Designing a minibinder against a peptidase inhibitor family I36 protein

Target, peptidase inhibitor family I36: MRKMFSAAAAFATAATAVVAMSGAAQAAPADDSWDGCPYGAVCIYGQGVVPANNPHPTDVYYSYGAHNLSNQVGNHWVLNNQYGGASMSLCKGYNGTDCGTPIAQGYGVNADLTPINSITLNRP
Starting minibinder: KLEVVVKVGDQRFPLTIDDDDSDDDLLQEFEDRARDAGFDPEEVRRRAAEYLRQVRAWQEQKRREQ

Every structure and every verdict on binding below comes from computation; nothing here has been tested at the bench.

1. Problem: Is this binder improved by R33Q, a mutation in its first helix? Solution: It appears not; predicted binding worsens. Arg33 of the binder has no steady contact with the target in the parent, so the mutation removes no visible interaction. With Gln33 in its place, however, the prediction no longer settles on a docked arrangement that can be trusted. The change swaps a positive charge for a neutral polar group, but the contacts don't say why that should matter here. The starting design remains the parent.

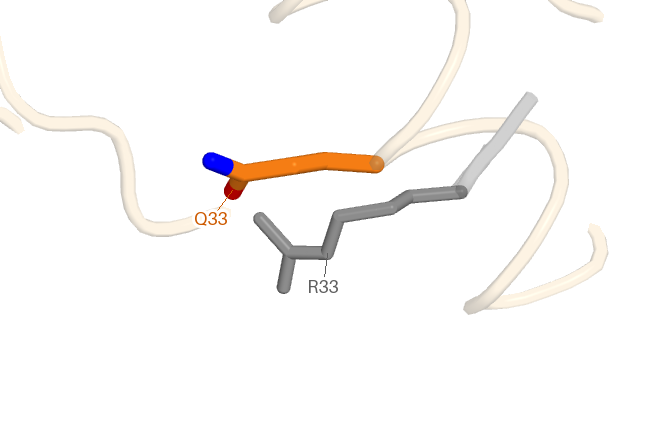
R33Q in close-up, with the old side chain in gray and the new one in orange; the target's residues are colored blue in this series, but none lies close enough to be drawn here. In every panel, a dashed line is a polar contact in that particular model; the text counts only contacts that most of the models share.

2. Problem: Does E3N, on the binder's first strand, reduce its affinity for the target? Solution: No, predicted affinity seems to increase. In the parent, Glu3 packs against the target's Trp77 and hydrogen-bonds with its Asn110, through both backbone and side chain. Asn3 gives all of that up and merely comes near Val109. The whole pose shifts, though: the binder's Val4 and Leu15 now pack on the target's Tyr107, and its Tyr51 hydrogen-bonds to the backbone of Pro102. Lys7 loses a hydrogen bond to Asn81, and Arg12 its packing on Asp35. The gain probably reflects the new pose more than anything Asn3 touches. E3N is carried forward.

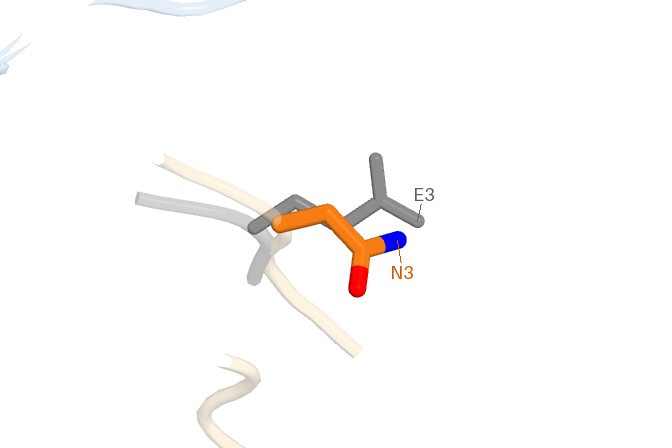
E3N in close-up, with the old binder laid onto the new pose and no target residue near enough to be drawn.

3. Problem: True or false: the W58L candidate, altered in the second helix, would outperform the parent in binding the target. Solution: False, it would underperform by a wide margin, according to the prediction. The binder's Trp58 lies across the target's Gly100, Thr101 and Pro102, a stretch of loop. Leu58 is still greasy, but the candidate has no reliable predicted pose. A likely reason is size: leucine is smaller than tryptophan and has no aromatic ring to cover that loop. Trp58 stays.

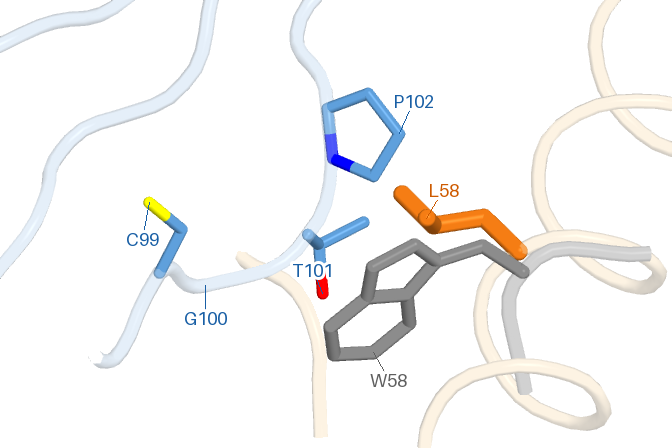
W58L laid onto the earlier design's pose, beside the target's Cys99, Gly100, Thr101 and Pro102.

4. Problem: Is this binder improved by K62R, one turn further along the second helix? Solution: It appears not; predicted binding becomes far worse. Lys62 has only a glancing contact with the target's Cys99, and arginine keeps the same positive charge. Even so, the candidate with Arg62 loses any dependable placement on the target. Arginine is the bulkier side chain, but so slight a contact doesn't explain so large a drop. The parent keeps Lys62.

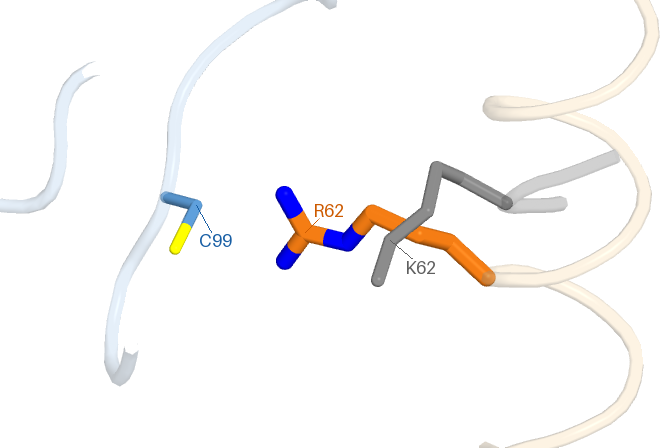
K62R in close-up, with the target's Cys99.

5. Problem: Does Y51L, in the second helix, reduce the binder's affinity for the target? Solution: Yes, predicted affinity seems to decrease, and by a large amount. In the parent, the side chain of Tyr51 hydrogen-bonds to the backbone of the target's Pro102 while packing against Ile103, Ala104 and Tyr107. Leu51 could still offer a greasy surface, but it can't form that hydrogen bond and it has no aromatic ring. Losing both is a plausible reason why the prediction finds no convincing pose. Tyr51 stays.

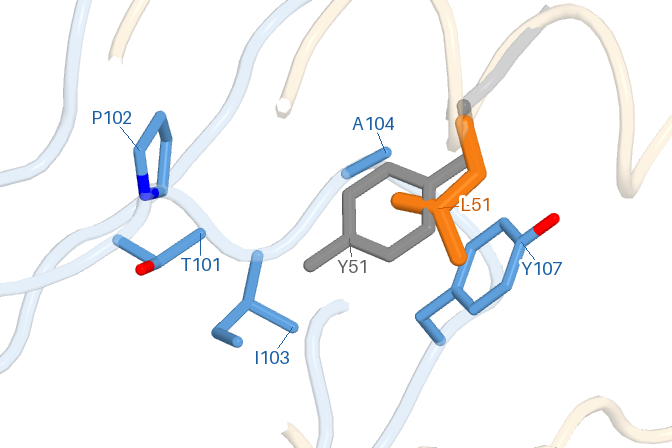
Y51L laid onto the earlier design's pose, beside the target's Thr101, Pro102, Ile103, Ala104 and Tyr107.

6. Problem: True or false: the L15N candidate, altered on the second strand, would outperform the parent in binding the target. Solution: False, it would fall far short of it, the prediction suggests. Leu15 of the binder packs on the target's Tyr107, a contact between a greasy side chain and an aromatic one. Asn15 is polar and probably a poor replacement against that ring. The candidate's position on the target can't be predicted with any assurance, so the design goes on with Leu15.

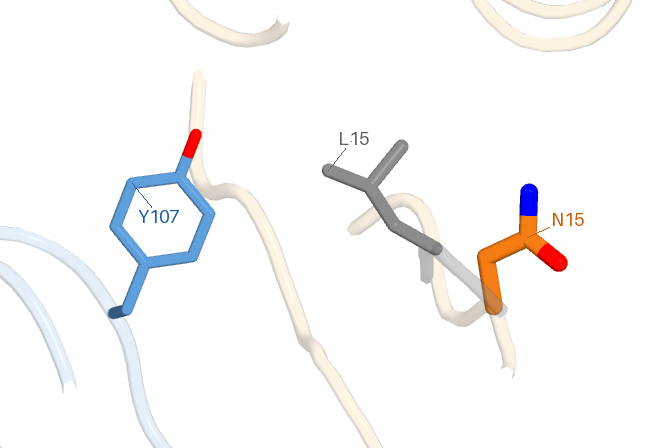
L15N laid onto the earlier design's pose, beside the target's Tyr107.

7. Problem: Is this binder improved by K1M, at the very start of its chain? Solution: It appears so; predicted binding gets better. Residue 1 sits in a loop and has no steady contact with the target, either as Lys1 or as Met1. The mutation removes a positive charge and adds a greasy side chain, but the contacts offer no account of the benefit. It is best read as an effect without a visible cause. K1M joins E3N in the parent.

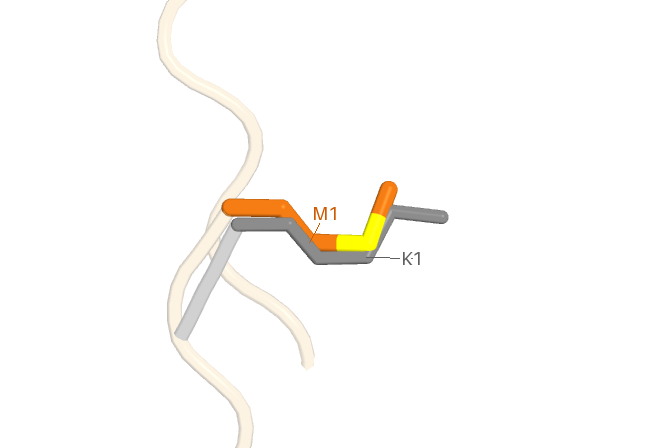
K1M in close-up, with no target residue near enough to be drawn.

8. Problem: Does E43I, in the second helix, reduce the binder's affinity for the target? Solution: Yes, predicted affinity seems to drop sharply. Glu43 has no steady contact with the target, so no interaction is lost directly. Yet once this charged residue becomes the greasy Ile43, the predicted complex is no longer credible. The interface doesn't reveal the reason. What the result does show is that a position away from the target can still be costly to change. Glu43 is kept.

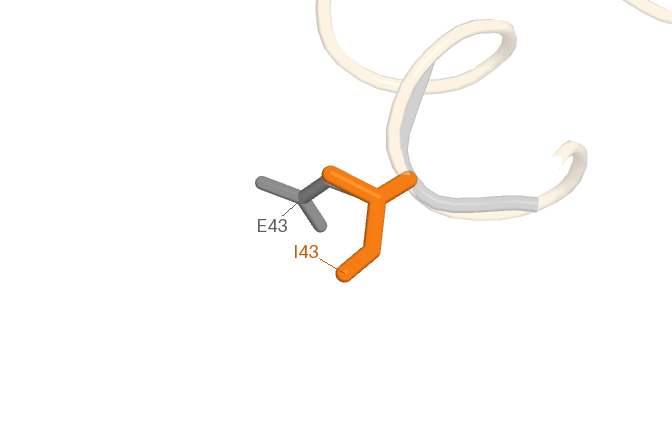
E43I laid onto the earlier design's pose, with no target residue near enough to be drawn.

9. Problem: True or false: the K7R candidate, altered on the first strand, would outperform the parent in binding the target. Solution: True, it is predicted to outperform it. Lys7 packs on the target's Trp34 and pairs backbone to backbone with Gly106. Arg7 keeps both contacts and adds more: a salt bridge with Asp32, hydrogen bonds to the backbone of Asp32 and Ser33, and another to Asn81. The added salt bridge, a positive side chain meeting a negative one, may well contribute. K7R is carried forward.

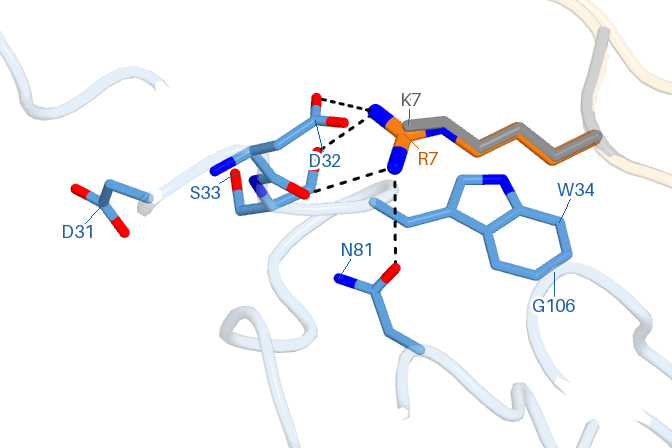
K7R in close-up, with the target's Asp31, Asp32, Ser33, Trp34, Asn81 and Gly106.

10. Problem: Is this binder improved by V4E, on the first strand? Solution: It appears not; predicted binding becomes far worse. In the parent, Val4 packs on the target's Tyr107, a greasy contact with an aromatic ring. Glu4 puts a negative charge at that spot, and the prediction can no longer place the binder with confidence. Charge is probably unwelcome where the parent has a small greasy side chain. Val4 stays.

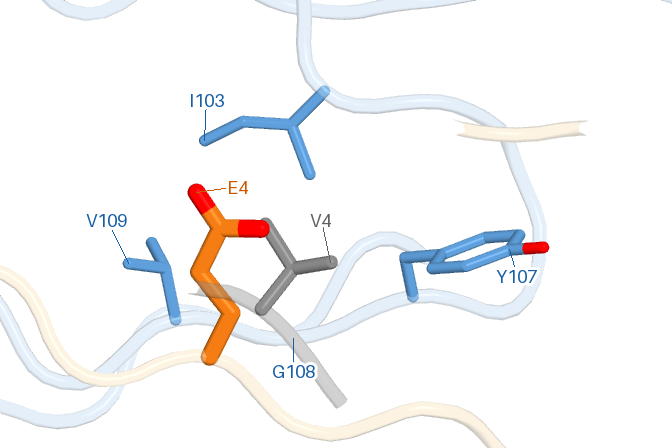
V4E in close-up, with the target's Ile103, Tyr107, Gly108 and Val109.

11. Problem: Does R7E, a second change at position 7, reduce the binder's affinity for the target? Solution: Yes, predicted affinity seems to decrease greatly. Arg7 has a salt bridge with the target's Asp32, packing on Trp34, and hydrogen bonds to Asn81 and to the backbone of Asp32 and Ser33, besides its backbone pairing with Gly106. Glu7 reverses the charge, so a negative side chain would sit close to the negative Asp32. Repulsion there is a reasonable explanation for the loss of a believable pose. Arg7 remains in the parent.

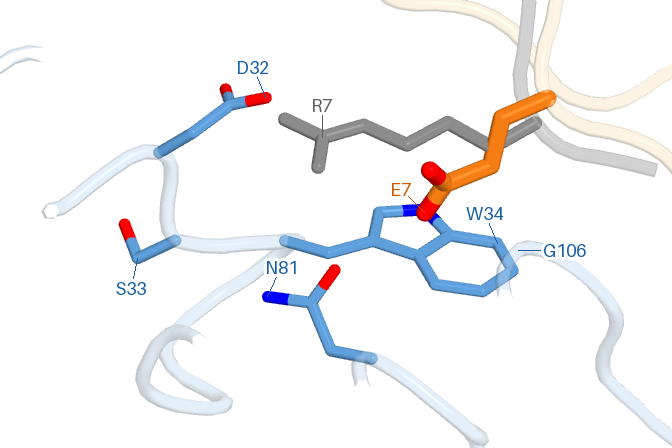
R7E laid onto the earlier design's pose, beside the target's Asp32, Ser33, Trp34, Asn81 and Gly106.

12. Problem: True or false: the R12H candidate, altered on the second strand, would outperform the parent in binding the target. Solution: False, it is expected to underperform. Arg12 forms a salt bridge with the target's Asp35. His12 isn't idle: it hydrogen-bonds to Trp34 and Asp35 and packs on Trp34. By count of interactions it looks busier, yet the prediction is worse. One possible reason is that histidine, often uncharged near neutral pH, is a weaker partner for an acidic residue than arginine. Arg12 stays.

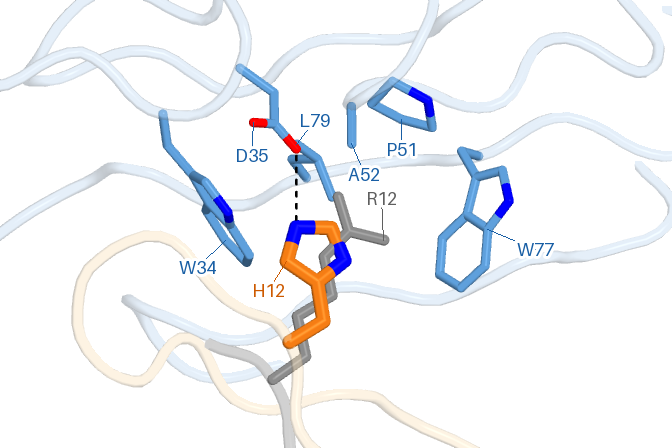
R12H in close-up, with the target's Trp34, Asp35, Pro51, Ala52, Trp77 and Leu79.

13. Problem: Is this binder improved by A34L, in its first helix? Solution: It appears so; predicted binding gets better. Neither Ala34 nor Leu34 has a steady contact with the target, but the pose shifts around the mutation. Leu2 now packs on the target's Val109, while Asn3 packs on Trp77 and pairs through its backbone with Asn110. In exchange, Val4 and Leu15 lose their packing on Tyr107, and Arg47 loses a hydrogen bond from its backbone to the same residue. The benefit is presumably indirect, through the new pose. A34L is carried forward.

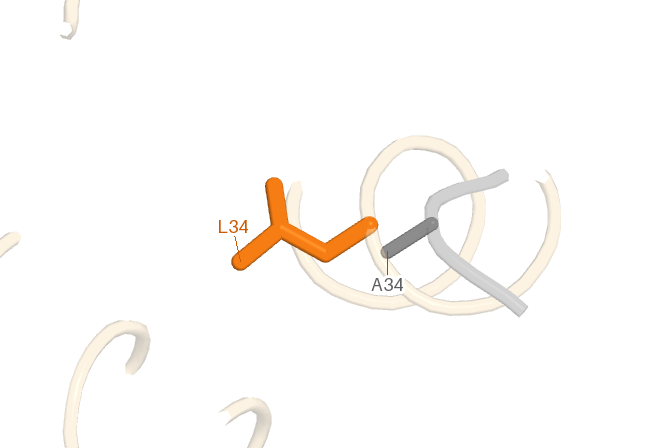
A34L in close-up, with the old binder laid onto the new pose and no target residue near enough to be drawn.

14. Problem: Does R7S, on the first strand, reduce the binder's affinity for the target? Solution: Yes, predicted affinity seems to fall a long way. In the shifted pose, Arg7 packs on the target's Trp34 and Gly106, hydrogen-bonds to Asn81 and to the backbone of Asp32, and pairs with Gly106 through its backbone. Ser7 is short and uncharged, so it probably can't replace the packing or the reach of arginine. No trustworthy complex is predicted for it. Arg7 is retained.

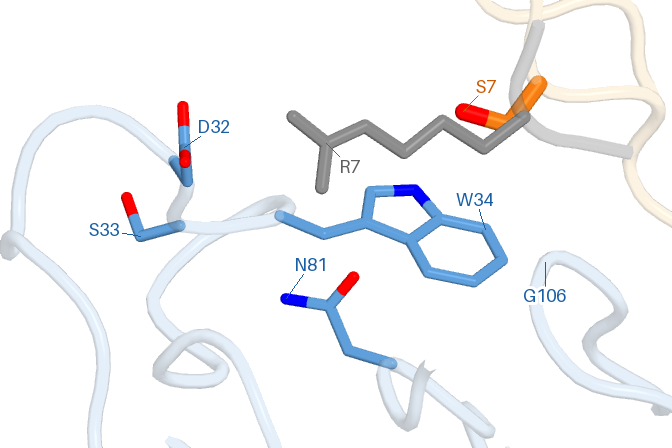
R7S laid onto the earlier design's pose, beside the target's Asp32, Ser33, Trp34, Asn81 and Gly106.

15. Problem: True or false: the Q61N candidate, altered in the second helix, would outperform the parent in binding the target. Solution: False, it would do far worse, as far as prediction can tell. Gln61 packs on the target's Gly100, and its side chain hydrogen-bonds to the backbone of Thr101. Asn61 carries the same amide group on a shorter side chain. That lost length may be enough to break the contact, since the predicted pose becomes unreliable. Gln61 stays.

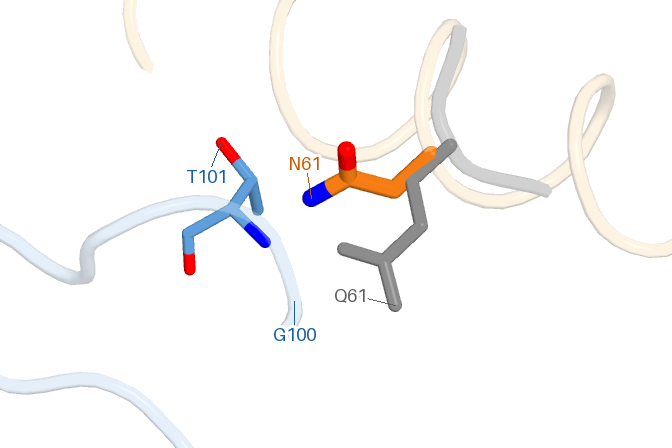
Q61N laid onto the earlier design's pose, beside the target's Gly100 and Thr101.

16. Problem: Is this binder improved by V4I, on the first strand? Solution: It appears not; nothing much changes in the prediction. Val4 now only skims the target's Trp77, Gly108 and Val109, and Ile4 does the same. Both side chains are greasy and differ little in size, which fits the even result. Elsewhere, the binder's Trp58 loses its packing on Val109, with no clear cost. The mutation isn't adopted, and Val4 remains.

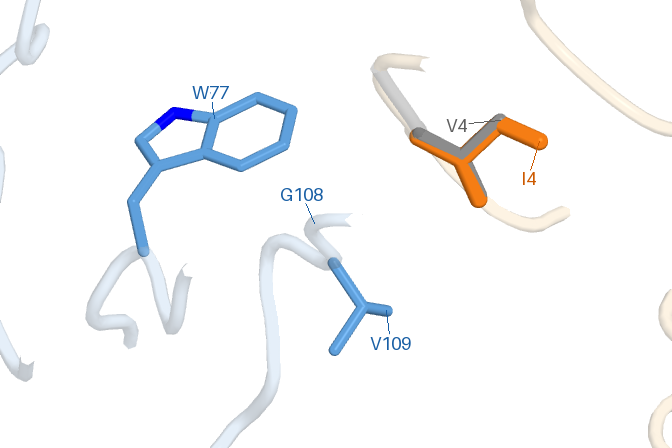
V4I in close-up, with the target's Trp77, Gly108 and Val109.

17. Problem: Does R7K, which restores the starting residue at position 7, reduce the binder's affinity for the target? Solution: No, predicted affinity seems to increase. Lys7 keeps the packing on the target's Trp34 and Gly106, the hydrogen bond to Asn81 and the backbone pairing with Gly106. It gives up arginine's hydrogen bond to the backbone of Asp32, and nearby Val5 loses its packing on Gly108. The contacts therefore don't explain the improvement. Arginine was favored over lysine in an earlier parent, so the preference may depend on the rest of the design. R7K is carried forward.

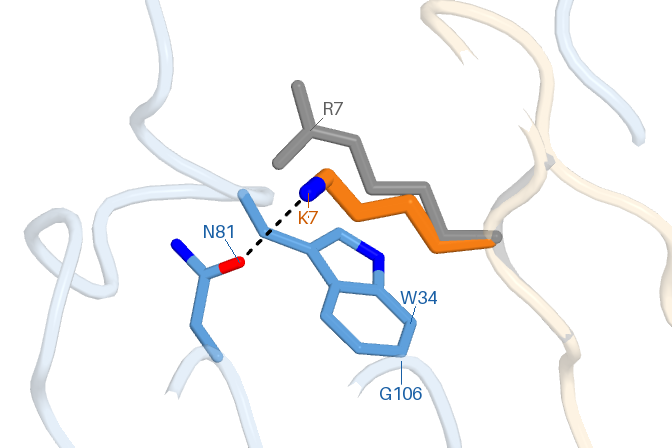
R7K in close-up, with the old binder laid onto the new pose, beside the target's Trp34, Asn81 and Gly106.

18. Problem: True or false: the D24E candidate, altered in the first helix, would outperform the parent in binding the target. Solution: False, the two are predicted to tie. Neither Asp24 nor Glu24 has a steady contact with the target. Both are negatively charged and differ only modestly in size, so a neutral result is unsurprising. The mutation isn't adopted, and Asp24 stays.

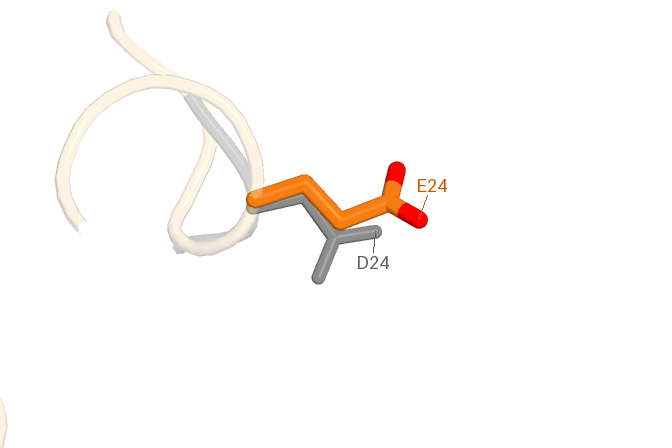
D24E in close-up, with no target residue near enough to be drawn.

The best design overall is therefore the parent from the last comparison. It differs from the start by K1M, E3N and A34L, with lysine back at position 7, and its predicted binding is far better than the starting design's.

Final minibinder: MLNVVVKVGDQRFPLTIDDDDSDDDLLQEFEDRLRDAGFDPEEVRRRAAEYLRQVRAWQEQKRREQ

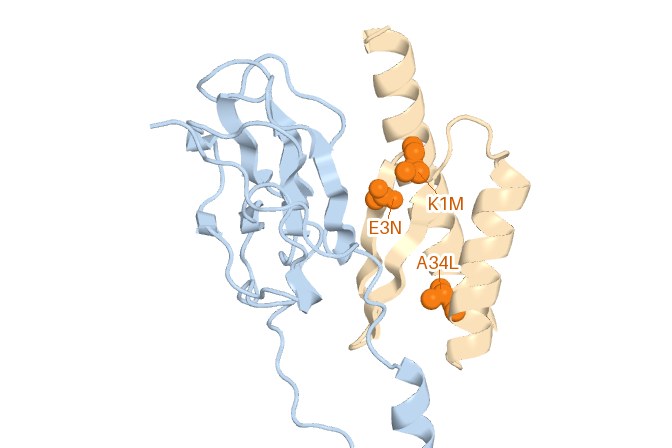
The whole final complex, with the target in pale blue, the binder in pale orange, and the side chains that differ from the start, Met1, Asn3 and Leu34, as orange spheres.

What does this target want from a binder? The predictions favor two surfaces working together. The first is the binder's opening strand, which pairs backbone to backbone with the target's Gly106, Gly108 and Asn110 through Lys7, Val5 and Asn3. Position 7 calls for a long, positively charged side chain beside Trp34 and Asn81. Lysine and arginine each won once, in different parents, while glutamate and serine both failed badly. Position 4 accepts valine or isoleucine but not glutamate. On the neighboring strand, Arg12 is favored over histidine near Trp34 and the acidic Asp35, and Leu15 over asparagine.

The second surface is the second helix, which covers the loop from Gly100 to Ala104 and reaches Tyr107. Here the predictions favor large aromatic side chains at positions 51 and 58, where leucine fails both times, and the full length of glutamine at 61. In the final design, Gln54 also hydrogen-bonds to the backbone of Pro102 and Ala104, and Glu65 forms a salt bridge with Lys92. Neither was varied, so their importance is untested even in prediction.

The things to avoid are negative charge at positions 4 and 7, a polar residue at 15, and shortened side chains at 7 and 61. Care is also needed away from the interface. K1M and A34L helped without touching the target, while R33Q and E43I hurt without losing a contact, and even the mild K62R was costly. Contacts alone are an incomplete guide to what the predictions favor.